# Fitting an antibody Fv to the S1 domain of Spt6

An acidic protein surface is awkward to bind: its carboxylates are comfortable in water, and a partner that covers them has to replace that solvation. This site, on the S1 motif domain of transcription elongation factor Spt6 from Emericella nidulans, mixed such groups with arginines and hydrophobic side chains.

Target sequence: GMVVPISIKSIRDDHIEGKLDCGVDALVGESEMTDRYDIPVRAIYSLHQTVPAKVMFLNRKTFTCNVSLR

Starting Fv: VH: EVQLQQSGPELVKPGASVKMSCKASGYDLLFFFMHWVKQKPGQGLEWIGYIVTYDGRTKYNEKFKGKATLTSDKSSSTAYMELSSLTSEDSAVYYCARLFSRKYWGQGTLVTVSA VL: DIVMTQSPATLSVTPGDRVSLSCRASQSISGFLHWYRQKSHESPRLLIKYANERASGIPSRFSGSGSGSDFTLSINSVEPEDVGVYYCQNRSSSPITFGSGTKLEIK

All structures and outcomes here were computed, and none was measured in a lab. Numbering is sequential along each chain, not an antibody scheme. Binder residues are marked VH or VL, and unmarked residues belong to the target. The starting Fv served as the first lead.

## CDR-H2 and CDR-H3 along the acidic face

The first variant was VH V52->I + VL E53->G. The valine had rested against S31, and the glutamate had formed a salt bridge with R42. The predicted effect on binding was detrimental. Isoleucine still met S31, while glycine held no contact. Either the lost charge pair or the added bulk could have been responsible.

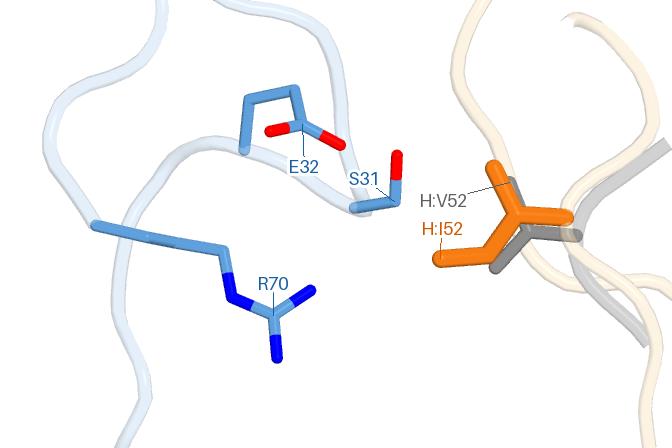
VH V52->I near S31, E32 and R70, with the old side chain gray, the new one orange and target residues blue. Throughout, dashed lines are the polar contacts of just the one model drawn; the description keeps to bonds found in a majority of the models.

VH Y54->S removed a ring that lay against F57. In terms of binding, this presumably left the Fv on par with the current lead. Serine made no lasting contact, but VH R57 gained a hydrogen bond to the S31 backbone, which may have offset the loss.

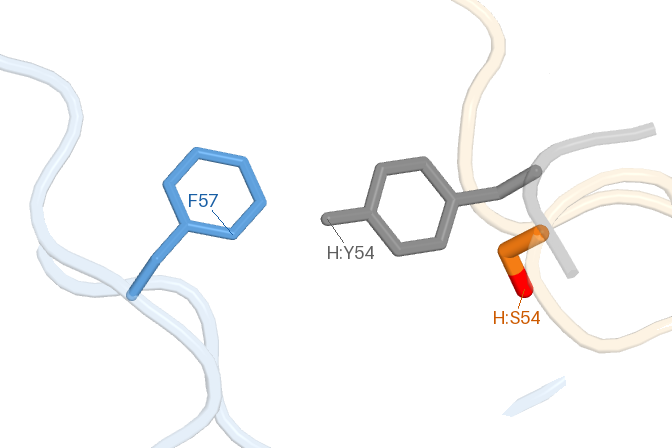
VH Y54->S beside F57.

VH S101->N changed a CDR-H3 residue joined to E30 by a backbone hydrogen bond. Predicted affinity stood level with that of the current lead. Asparagine only grazed D14, so the original bond seemed dispensable.

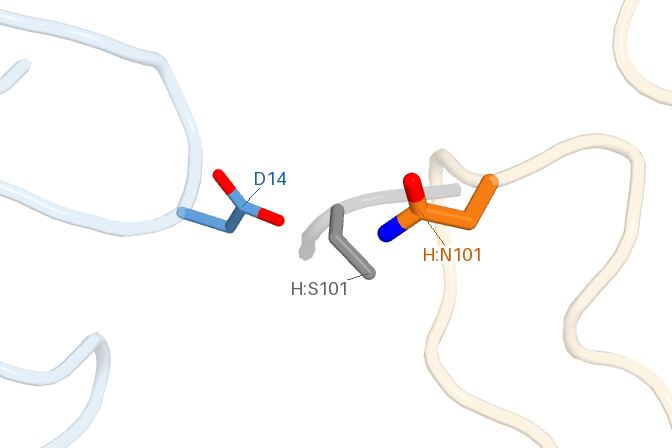
VH S101->N near D14, with the old binder laid onto the new pose.

## The charge pair at E32 and the loop at D38

VH R57->F + VL F32->Y altered both sides of the interface. The arginine had paired with E32, despite lying near the like-charged R70, and the phenylalanine had covered D38, I39 and P40. The computed effect on binding was severely detrimental. No reliable pose emerged, and the two swaps could not be judged separately.

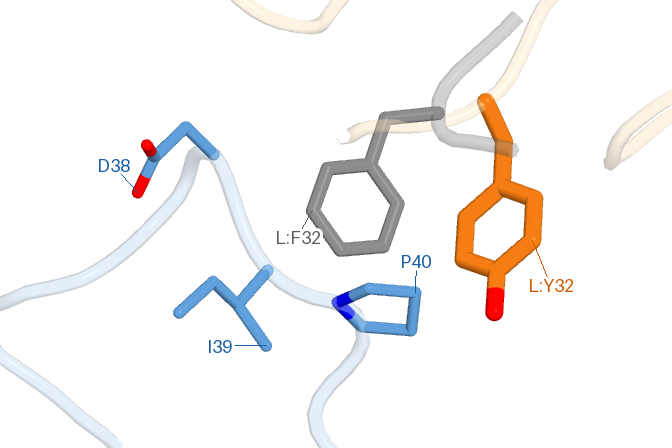
VL F32->Y by D38, I39 and P40.

VH R57->D, on its own, reversed the charge of the residue paired with E32. This presumably made the Fv a far poorer binder than the current lead. Aspartate found no stable partner, not even R70. The salt bridge probably mattered much more than the repulsion from R70, and a carboxylate facing E32 may have added to the damage.

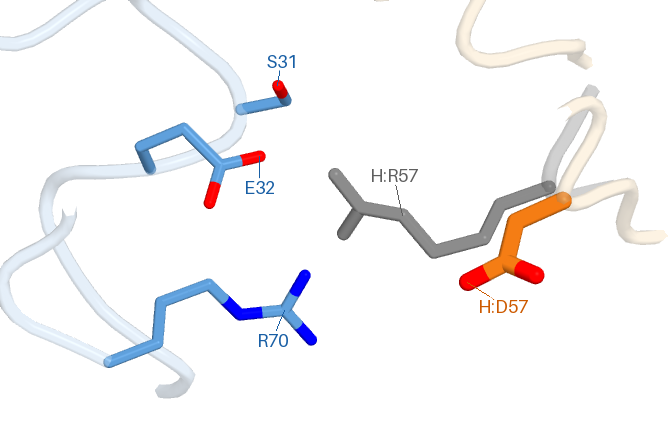
VH R57->D near S31, E32 and R70.

Next came VH F33->P + VH V52->A + VH Y54->W + VL F32->V. The old residues had contacted, respectively, E30 and S31; S31; F57; and D38 through P40. Expected affinity fell far below that of the current lead, and the complex could not be placed with confidence. Proline was one suspect, since it lacks an amide hydrogen and VH F33 had made a backbone hydrogen bond to E30.

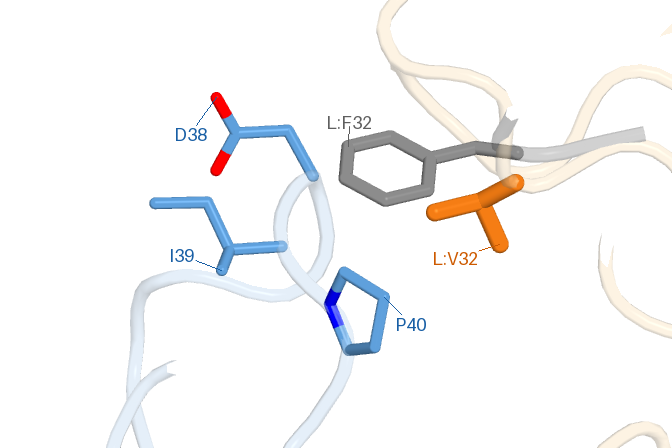
VL F32->V by D38, I39 and P40, with the variant laid onto the earlier design's pose.

## The surroundings of S31

VH F31->M + VH R57->F replaced the partner of E32 together with a central aromatic. VH F31 had nestled among G29, E32, M56, F57 and N66 while its backbone hydrogen-bonded to E30 and S31. The modelled effect on binding was strongly unfavorable, leaving no trustworthy pose. Losing the arginine might have been enough, so methionine's own cost remained unknown.

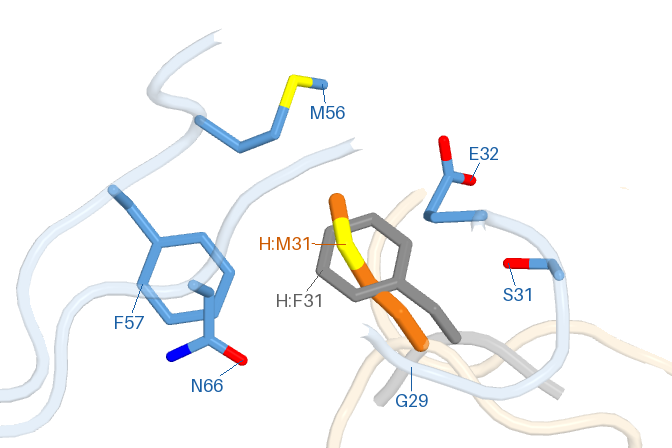
VH F31->M among G29, S31, E32, M56, F57 and N66.

In VH L30->T + VL R91->K, the leucine had leaned on F57 and the arginine had just brushed Y37. The pair presumably left binding far inferior to that of the current lead. The pose became uncertain, and such modest contacts did not explain so large a drop.

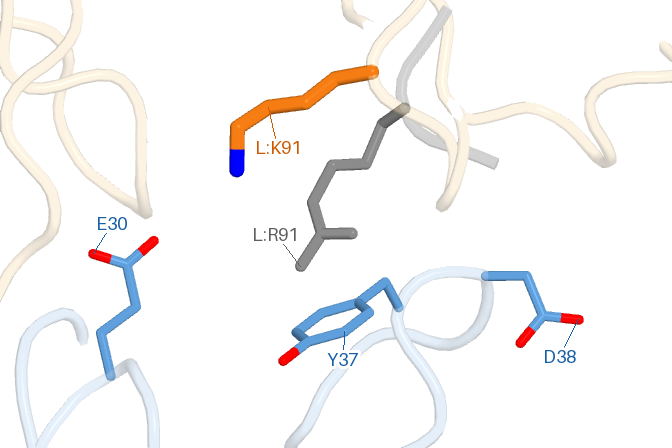
VL R91->K near E30, Y37 and D38.

VH V52->L enlarged the side chain against S31, with no other change. Predicted affinity stood far below that of the current lead. Leucine kept that contact and VH S101 now pressed on E30, but the salt bridge between VH R57 and E32 was lost. Extra bulk probably disturbed the neighboring charge pair, and a tight space here would also fit the earlier result with isoleucine.

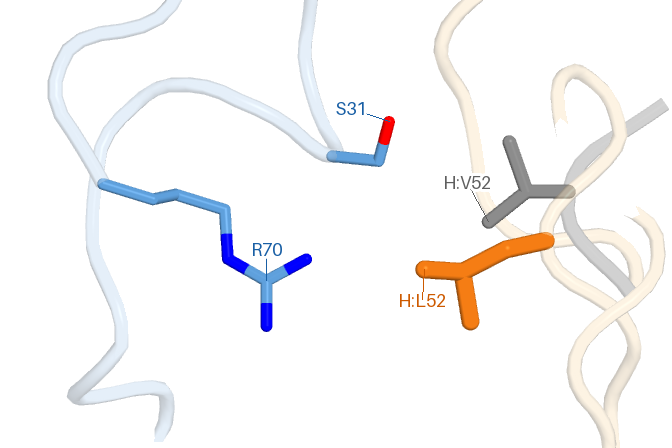
VH V52->L near S31 and R70.

## CDR-L1 and its neighbors

VL F32->V was then tried alone, shrinking the side chain that covered D38, I39 and P40. Its predicted effect on binding was favorable, and the variant became the current lead. Valine retained D38 and I39 but let go of P40. The contacts did not explain the gain, though a compact residue may have sat more easily against this loop. The swap was evidently tolerable by itself, unlike the earlier combination containing it.

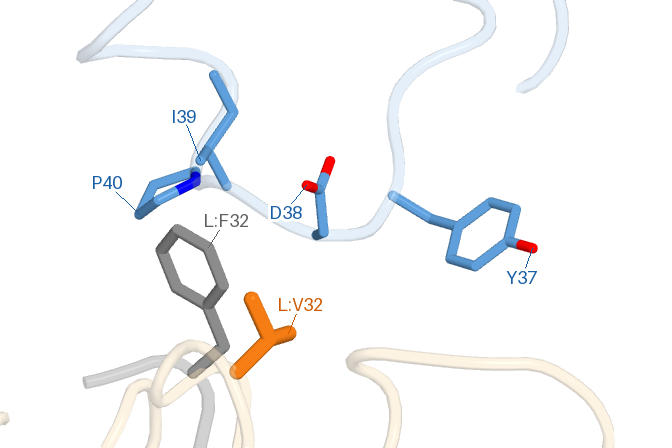
VL F32->V against Y37, D38, I39 and P40.

VH F31->W + VH F33->K + VL S30->N + VL S92->Y followed. The two phenylalanines had held E30 and S31, VL S30 had hydrogen-bonded to the D38 backbone, and VL S92 had skimmed Y37 and D38. Together the swaps presumably made a much weaker binder than the current lead. No dependable pose was found, perhaps because two central rings changed at once.

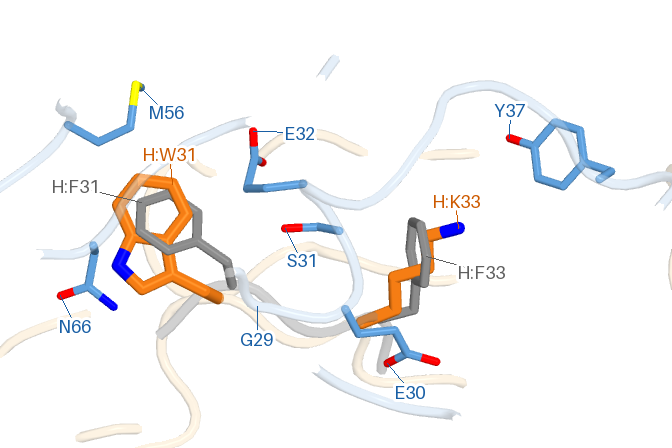
VH F31->W + VH F33->K near G29, E30, S31, E32, Y37, M56 and N66.

VH V52->Y + VH R102->L + VL V32->H + VL E53->A changed residues that had, respectively, met S31, grazed D14, packed against D38 and I39, and paired with R42. Computed affinity dropped far below that of the current lead, and the binding mode was unresolved. Crowding at VH position 52 was plausible, although no swap was isolated.

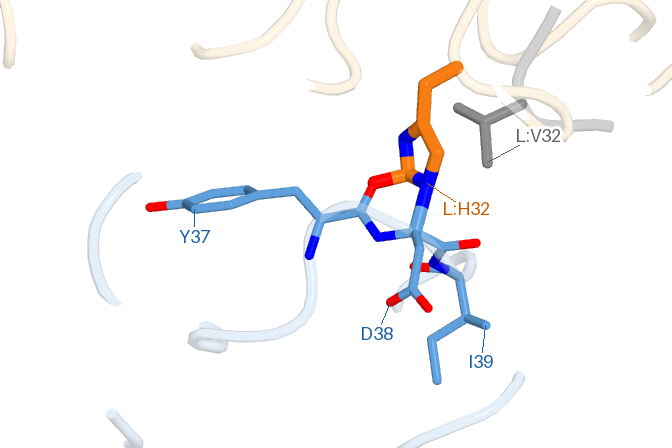
VL V32->H by Y37, D38 and I39.

In VH F33->L + VH R57->I + VL Y50->F + VL S93->Y, the original residues had engaged E30 and S31; E32; P40 and R42; and, faintly, Y37. The expected effect on binding was heavily detrimental. Leucine preserved the E30 and S31 contacts, and VL F50 kept its partners while adding D13, but VH I57 and VL Y93 held nothing steadily. CDR-H1 gained contacts with H15, G29 and N59 as VH L30 left F57. The missing E32 salt bridge was again a likely culprit.

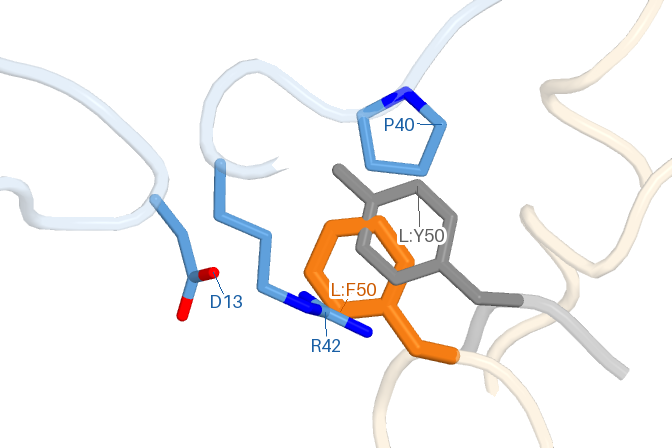
VL Y50->F near D13, P40 and R42.

## CDR-H1 and CDR-L3, from F57 to Y37

VH L30->F put a ring where leucine had touched F57. Binding was presumably comparable to that of the current lead, which stayed in place. Phenylalanine met the same partner, suggesting that either hydrophobic side chain would serve.

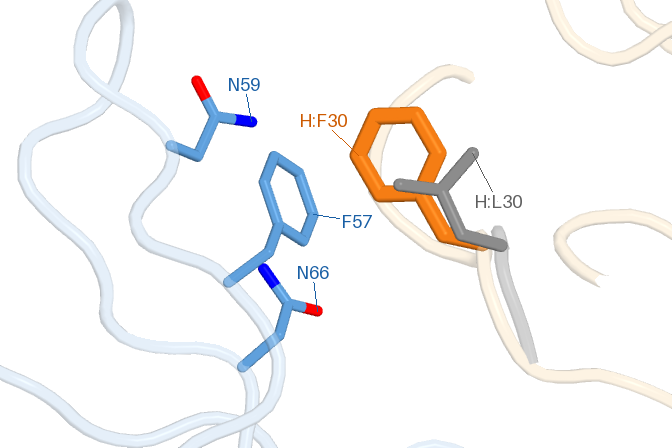
VH L30->F near F57, N59 and N66.

VH F32->Y + VL S94->G changed a ring lying on E30 and a serine at the fringe of Y37. Predicted affinity rose above that of the current lead, and both swaps were carried forward. Tyrosine spanned D14, G29 and E30, while glycine made no steady contact. Elsewhere VH F33 reached Y37, VH Y54 met M56, and VH R57 hydrogen-bonded to the S31 backbone. A hydroxyl could suit these polar surroundings, but glycine might also have helped the loops settle.

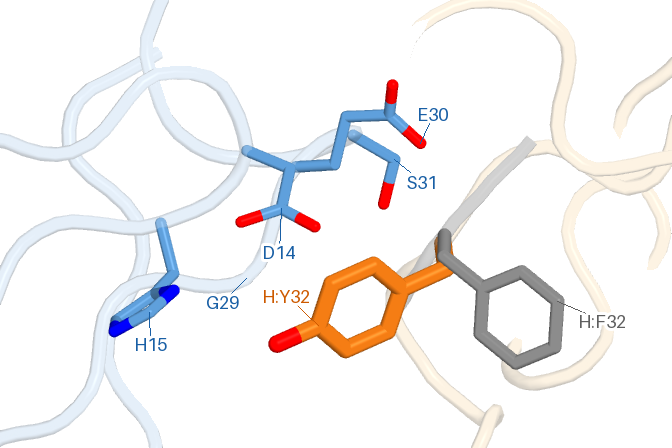
VH F32->Y among D14, H15, G29, E30 and S31.

In VH F33->Y + VL G31->I + VL S92->Y + VL I96->V, the phenylalanine had packed against E30, S31 and Y37, with a backbone hydrogen bond to E30. The serine had grazed D38, and the other two had no regular partner. The modelled effect on binding was favorable, so all four were kept. VH Y33 retained E30 and S31 and hydrogen-bonded to Y37, VL I31 covered P40, and VL Y92 lay against D38, while VL V96 stayed out of contact. Those additions apparently outweighed losing the VL S30 bond to D38 and the VL V32 contact with I39, and bringing VL E53 near D13. No single swap could be credited.

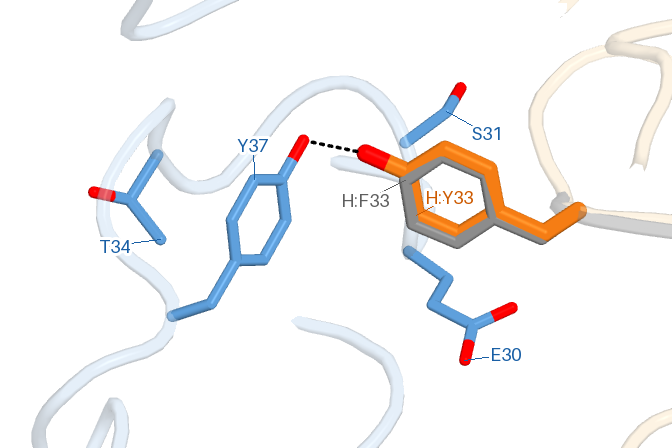
VH F33->Y near E30, S31, T34 and Y37.

## The assembled interface

That variant was the best overall, with a confidently modelled interface and predicted binding far better than at the start. It carried VH F32->Y + VH F33->Y + VL G31->I + VL F32->V + VL S92->Y + VL S94->G + VL I96->V.

Final Fv: VH: EVQLQQSGPELVKPGASVKMSCKASGYDLLFYYMHWVKQKPGQGLEWIGYIVTYDGRTKYNEKFKGKATLTSDKSSSTAYMELSSLTSEDSAVYYCARLFSRKYWGQGTLVTVSA VL: DIVMTQSPATLSVTPGDRVSLSCRASQSISIVLHWYRQKSHESPRLLIKYANERASGIPSRFSGSGSGSDFTLSINSVEPEDVGVYYCQNRYSGPVTFGSGTKLEIK

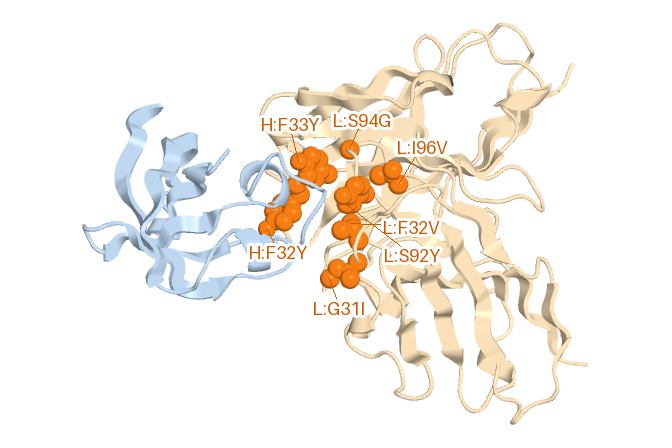
The final complex, with the target pale blue, the binder pale orange and side chains that differ from the start as orange spheres.

The predictions favored an aromatic CDR-H1 across G29 to E32: phenylalanine at VH 31, with its backbone hydrogen bonds, and tyrosines at VH 32 and 33 reaching D14 and Y37. Beside it, they favored arginine at VH 57 for E32 and a small valine at VH 52 against S31. Along D38 to P40, they preferred valine to phenylalanine at VL 32, and the best design added VL I31 and VL Y92. Its other salt bridges joined VH R98 to D14, VL K49 to D13 and VL E53 to R42, though none was tested alone.

VH positions 30, 54 and 101 each tolerated a swap. The predictions argued chiefly against removing the positive charge facing E32 or enlarging VH V52, and they counselled caution in replacing the rings at VH 31 and 33 with anything very different.